The VWFD domain of human alpha-tectorin posed a problem of mixed chemistry. Its exposed strands set aromatic and aliphatic side chains beside positively charged ones, with glycine-containing and polar loops around them, so a binder had to cover nonpolar surface while accommodating charges and hydrogen-bonding groups.

The target sequence was: SYCLAAGGGVFRTFDGAFLRFPANCAFVLSTICQKLPDISFQLIINFDKWSAPNLTIISPVYFYINEEQILINDRNTVKVNGTQVNVPFITGLATKIYSSEGFLVIDTSPDIQIYYNGFNVIKISISERLQNKVCGLCGNFNGDLTDDYVTLRGKPVVSSVVLAQSWKTNGMQKRPLAPSCN

The starting design, a 94-residue minibinder, was: GKKKRFLVVVDPDEDSDDPDINRVRIIDVDTGKLYSVIAEGPLEKLEILKASTDDEEAIKNIKKVFKKIRKMAKKGKGFYNKEDNFAVFEIELN

All structures and outcomes here were computed predictions about the interface, and none was measured. Each round applied its edits to the running best binder.

In round 1, the R25S variant was set against the starting design, and its predicted binding was probably inferior. The binder's Arg25 had sat near the like-charged target Arg20, which serine scarcely reached. The pose shifted, and binder Ile27 left the target's Leu4 and Val121. Removing a repulsion this way was apparently not enough, and the edit was dropped.

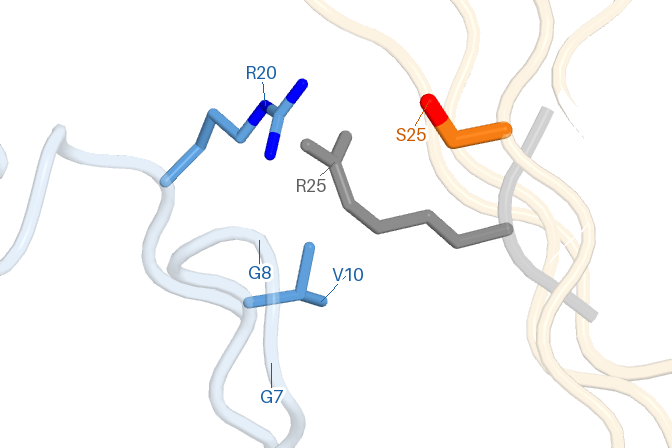
R25S is shown with the old side chain gray, the new one orange, and target Gly7, Gly8, Val10 and Arg20 blue. Dashes in these pictures mark polar contacts in a single prediction; only those that persist from model to model count as bonds in the text.

With R5E/R25F/T31K/E83V in round 2, the binder was predicted to bind more tightly. Its Phe25 lay against the target's Gly8, Val10 and Arg20, replacing a like-charge pairing with packing. Binder Glu5 removed a positive charge from beside target Lys123, Val83 met target Ser159, and Lys31 only grazed target Phe103. No edit could be credited alone, and all four entered the running best.

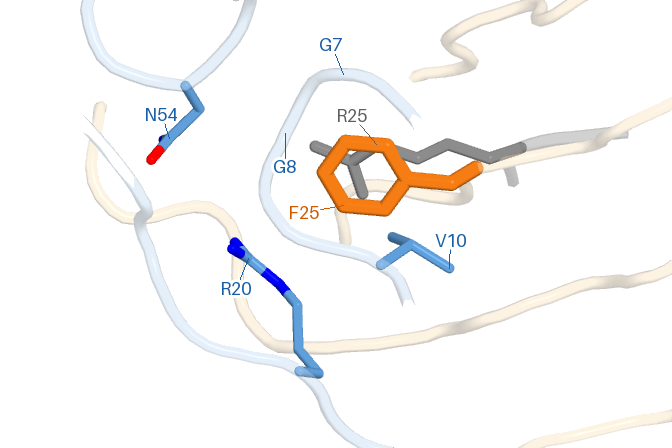
R25F is shown with target Gly7, Gly8, Val10, Arg20 and Asn54.

For G78W/K82D/F86D/E90D in round 3, binding was expected to fall sharply. The binder's Phe86 had covered target Phe18, Leu19 and Arg20, whereas aspartate offered only a salt bridge to Arg20. Binder Asp90 lost target Arg12 and Phe18, Trp78 and Asp82 made no lasting contact, and the pose moved. Losing the aromatic cover was a plausible cause, and the set was discarded.

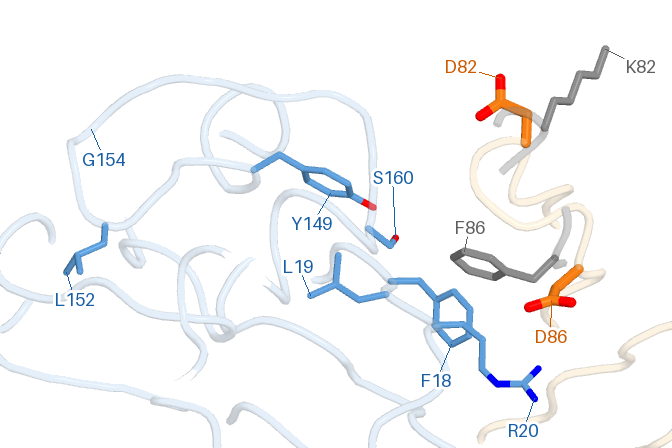
F86D and K82D are shown with target residues including Phe18, Leu19, Arg20 and Tyr149.

Modelling suggested that V9M/A73L/N81W/K82N, in round 4, hindered recognition of the target. Yet each new side chain added target contacts: Met9 with Phe18, Leu73 with Leu152, Trp81 with Ala17, Phe18, Asp148 and Tyr149, and Asn82 with Gly154 through Pro156. Hydrogen bonds to the target's Lys123 and Ser159 disappeared elsewhere, perhaps outweighing those gains. The running best stood.

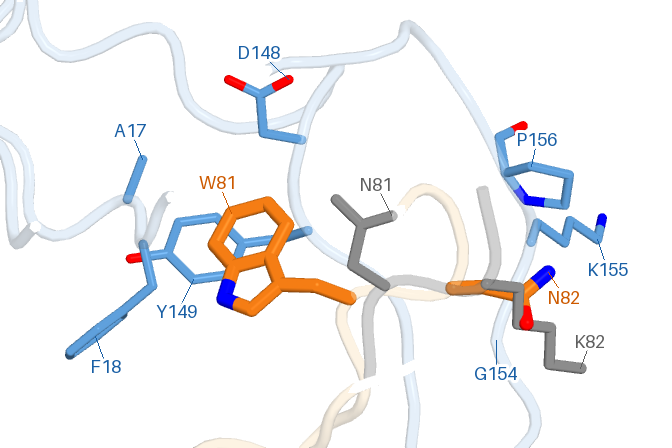
N81W and K82N are shown with target residues including Phe18, Tyr149 and Lys155.

In round 5, D11Y/M72L/V83E/E90D left the modelled binder about as sticky as before. Its Tyr11 still leaned on target Arg20 without the salt bridge, Asp90 lost target Arg12 and Phe18, Glu83 met target Val158 and Ser159, and Leu72 had no stable partner. The two original salt bridges seemed dispensable here, although a new one from binder Glu14 to target Arg20 may have compensated. Nothing was kept.

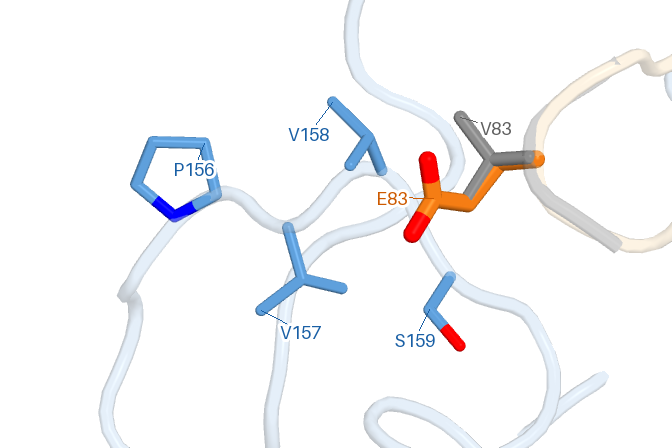
V83E is shown with target Pro156, Val157, Val158 and Ser159.

The G76E variant of round 6 was compared with the running best, and its predicted binding was indistinguishable. Neither glycine nor glutamate in this binder loop held a contact with the target, which probably explained the indifference. Glycine stayed.

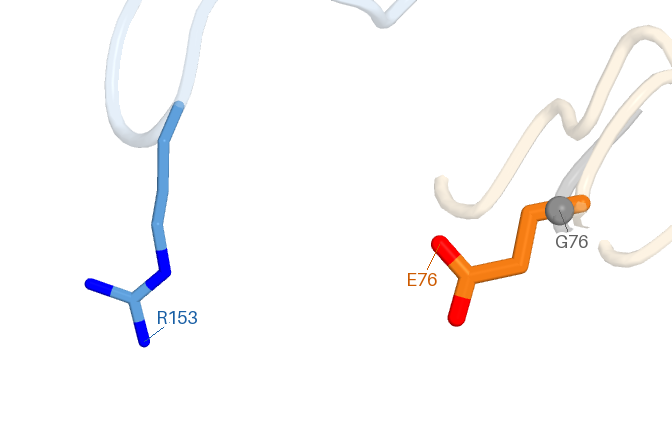
G76E is shown with target Arg153.

With V8A/I27V in round 7, the binder was predicted to bind slightly more tightly. Its position 8 made no lasting contact in either form, and Val27 kept target Leu4 while giving up Ala6. Binder Asn81 gained a hydrogen bond to target Tyr149, but the contacts at the edited sites did not explain the gain. Both edits were carried forward.

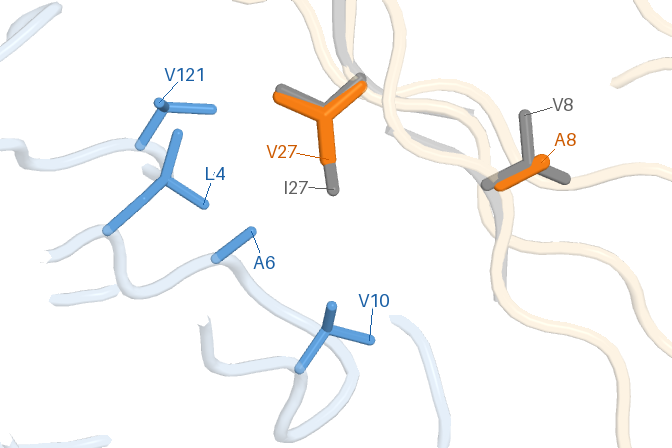
I27V and V8A are shown with target Leu4, Ala6, Val10 and Val121.

For L34N in round 8, binding was expected to fall steeply. The binder's Leu34 had rested on the target's Ala6, Gly7 and Asn120, and asparagine replaced all that with a hydrogen bond to Asn120. Since the two side chains are similar in size, this single edit pointed to a need for nonpolar packing there. Leucine was retained.

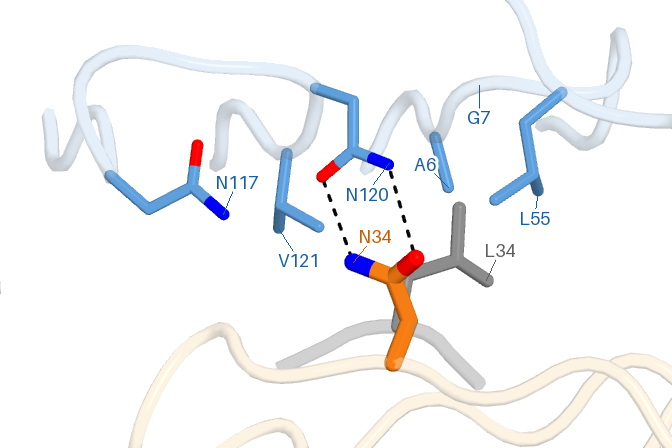
L34N is shown with target residues including Ala6, Gly7 and Asn120.

The model suggested that L34F/V37Q/E56D/F79P, in round 9, impaired recognition. Binder Phe34 kept leucine's partners, while Gln37 and Asp56 had none to speak of. Pro79 gave up the contact with target Phe18, and proline generally suits a strand poorly because it lacks a backbone NH. That made it the likeliest cause, though it was not tested alone. The set was dropped.

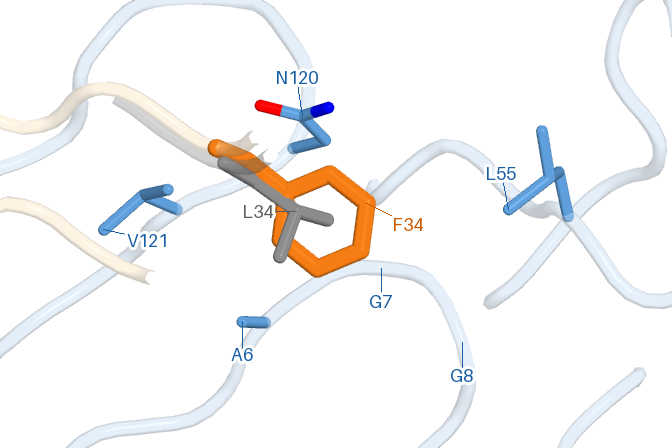
L34F is shown with target residues including Ala6, Gly7 and Asn120.

In round 10, V83E made the binder no more or less sticky in the prediction. Its Val83 had touched the target's Val158 and Ser159, and glutamate kept only Ser159. This loop position appeared to accept either chemistry, which also argued against E83V having driven round 2. Valine remained.

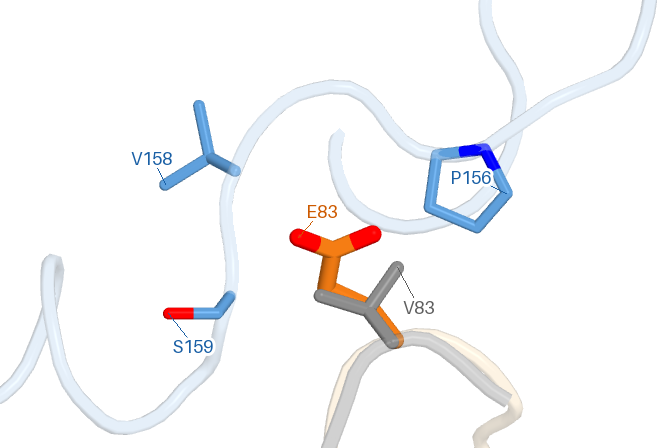
V83E is shown with target Pro156, Val158 and Ser159.

The L7W/V9D/F25Y/L34T variant of round 11 was weighed against the running best, and its computed binding was inferior. Binder Trp7 spread from target Phe18 to neighbors including Tyr2, Leu4 and Arg12. The other edits traded packing for polar bonds to the target: Asp9 to Arg20, Tyr25 to the Gly8 backbone, and Thr34 to Asn120. The last echoed round 8, though blame could not be assigned to one edit. None was kept.

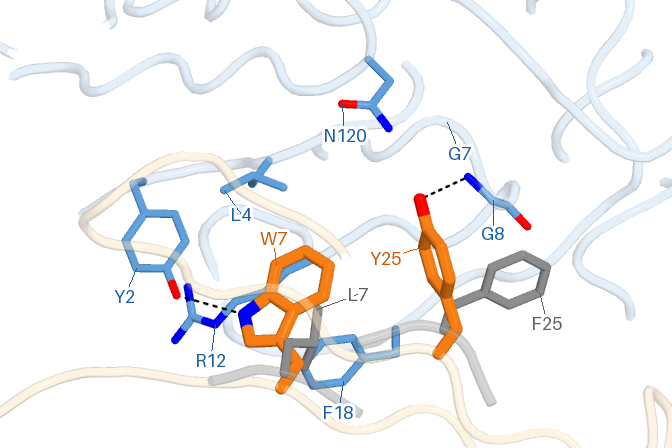
L7W and F25Y are shown with target residues including Tyr2, Leu4, Gly8, Arg12 and Phe18.

With V88G in round 12, the binder was predicted to hold the target more tightly. Its Val88 had pressed on target Phe18, which glycine hardly reached. Other binder residues gained target contacts, Val9 with Phe18, Leu7 with Leu4 and Phe79 with Ala17, although a backbone hydrogen bond to target Lys123 was lost. Removing bulk may have let the sheet settle closer. This became the running best.

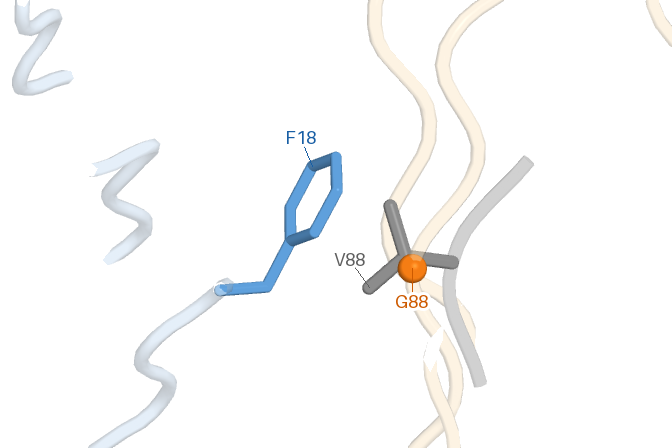
V88G is shown with target Phe18.

For D11Q/N81Y in round 13, binding was expected to hold. Binder Gln11 exchanged a salt bridge with target Arg20 for a hydrogen bond. Binder Tyr81 gave up hydrogen bonds to target Tyr149 and Val158, but bonded to the Phe18 backbone and lay against Phe18 and Tyr149. These looked like even trades, and neither was adopted.

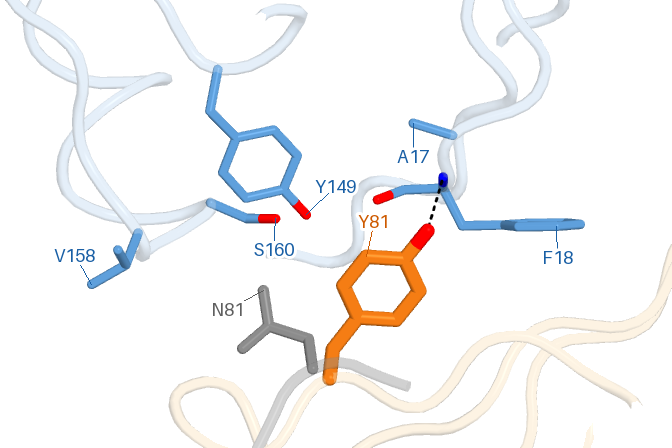
N81Y is shown with target Ala17, Phe18, Tyr149, Val158 and Ser160.

Modelling suggested that E5K/V27I/K31S/G88A, in round 14, had little effect on recognition. The binder's Glu5 had by then formed a hydrogen bond with target Tyr2, which lysine lost. Binder Ile27 regained target Ala6, Ala88 touched target Phe18, and Ser31 stayed marginal. Gains and losses may have cancelled, and the running best was unchanged.

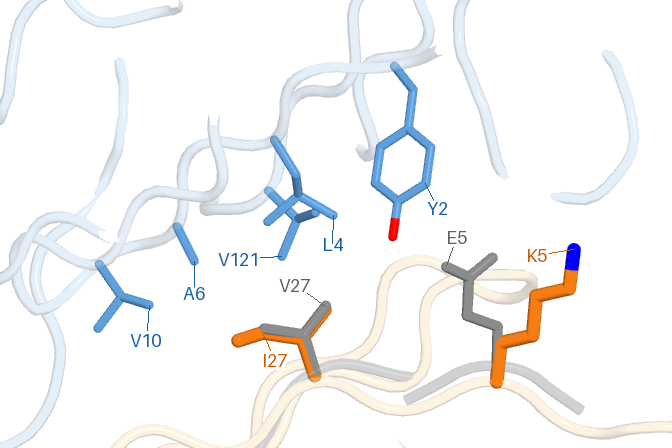
V27I and E5K are shown with target Tyr2, Leu4, Ala6, Val10 and Val121.

In round 15, L34Y left the binder's predicted stickiness about the same. Tyrosine preserved the packing against target Ala6, Gly7 and Asn120 and added a hydrogen bond to the Gly7 backbone. Covering this patch seemed to matter more than whether a ring or a branched chain did it. Leucine stayed.

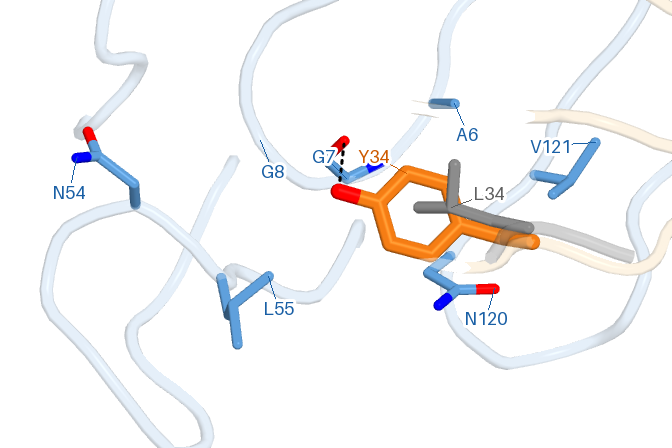
L34Y is shown with target residues including Ala6, Gly7 and Asn120.

The L7A/D84Y variant of round 16 was set against the running best, and its predicted binding was far inferior. Binder Ala7 no longer reached the target's Leu4, Arg12 and Phe18. Binder Tyr84 lost aspartate's hydrogen bonds to target Ser159 and Ser160, lying instead on Tyr149 and Val150 in a shifted pose. Either loss could have been responsible, and both edits were discarded.

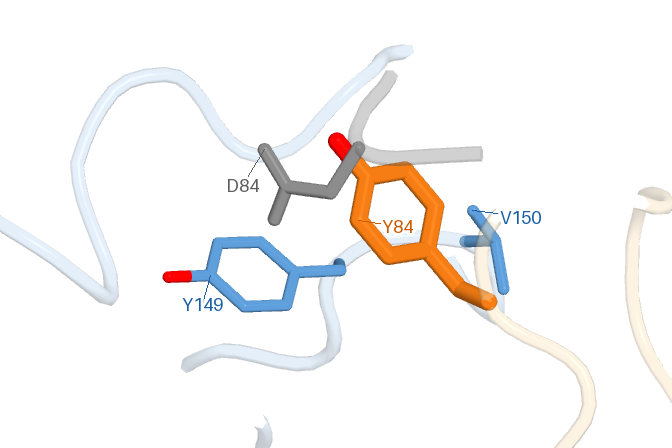
D84Y is shown with target Tyr149 and Val150, the old binder laid onto the new pose.

With R23Q/V29L in round 17, the binder was predicted to bind much like the running best. Its position 23 only brushed the target in either form, and Leu29 kept target Leu4 while losing Tyr2. Binder Glu5 also let go of Tyr2, hinting that this target residue contributed little. Neither edit was kept.

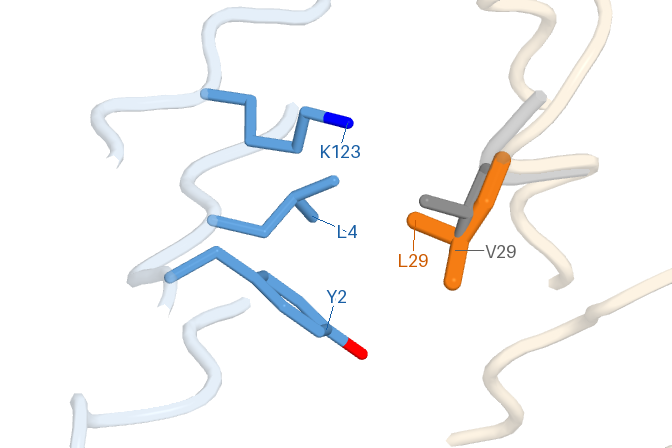
V29L is shown with target Tyr2, Leu4 and Lys123.

For K31W in round 18, binding was expected to stay level. The binder's lysine had skimmed target Phe103, and tryptophan merely skimmed Glu101 and Phe103. The large ring apparently found no place to bury itself, and lysine remained.

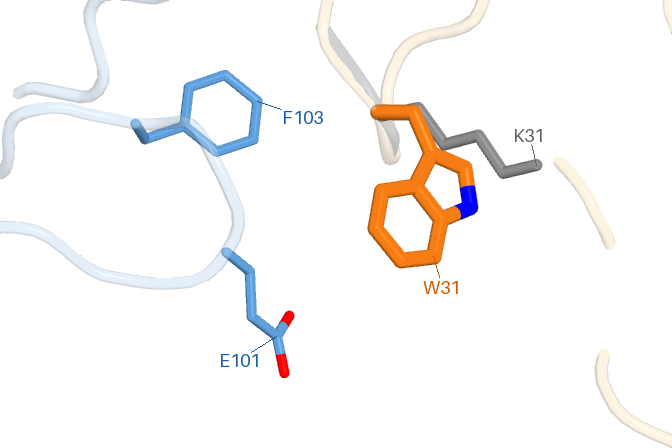
K31W is shown with target Glu101 and Phe103.

The best design overall was that of round 12, which carried R5E/V8A/R25F/I27V/T31K/E83V/V88G and was predicted to bind far better than the start, with a confidently modelled interface.

Its sequence was: GKKKEFLAVVDPDEDSDDPDINRVFIVDVDKGKLYSVIAEGPLEKLEILKASTDDEEAIKNIKKVFKKIRKMAKKGKGFYNKVDNFAGFEIELN

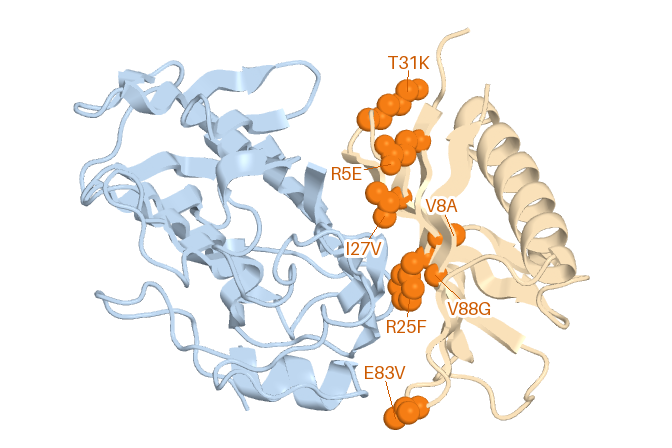
The final complex is shown with the target pale blue, the binder pale orange, and side chains that differ from the start as orange spheres.

The predictions favored a largely nonpolar binder sheet laid across the target's strands. Binder Leu7, Val9, Phe79 and Phe86 gathered around target Phe18, with a very small residue at position 88 apparently leaving it room. Binder Phe25 covered target Gly8, Val10 and Arg20, while Val27 and Val29 met target Leu4. Binder position 34 needed a side chain able to cover target Ala6 and Gly7, with leucine and tyrosine serving about equally. Single edits gave the clearest evidence for positions 34 and 88, while support for the rest came mostly from combinations.

At the rim, the favored design kept binder Asp84 hydrogen-bonded to target Ser159 and Ser160. The salt bridges from binder Asp11 and Glu90 appeared replaceable, and binder positions 31, 76 and 83 tolerated the changes tried. The predictions argued against a small polar residue at 34 and, less directly, against aspartate at 86, proline at 79, or shrinking Leu7 while replacing Asp84. Extra bulk and new polar bonds brought no dependable predicted gain, especially where they displaced existing packing.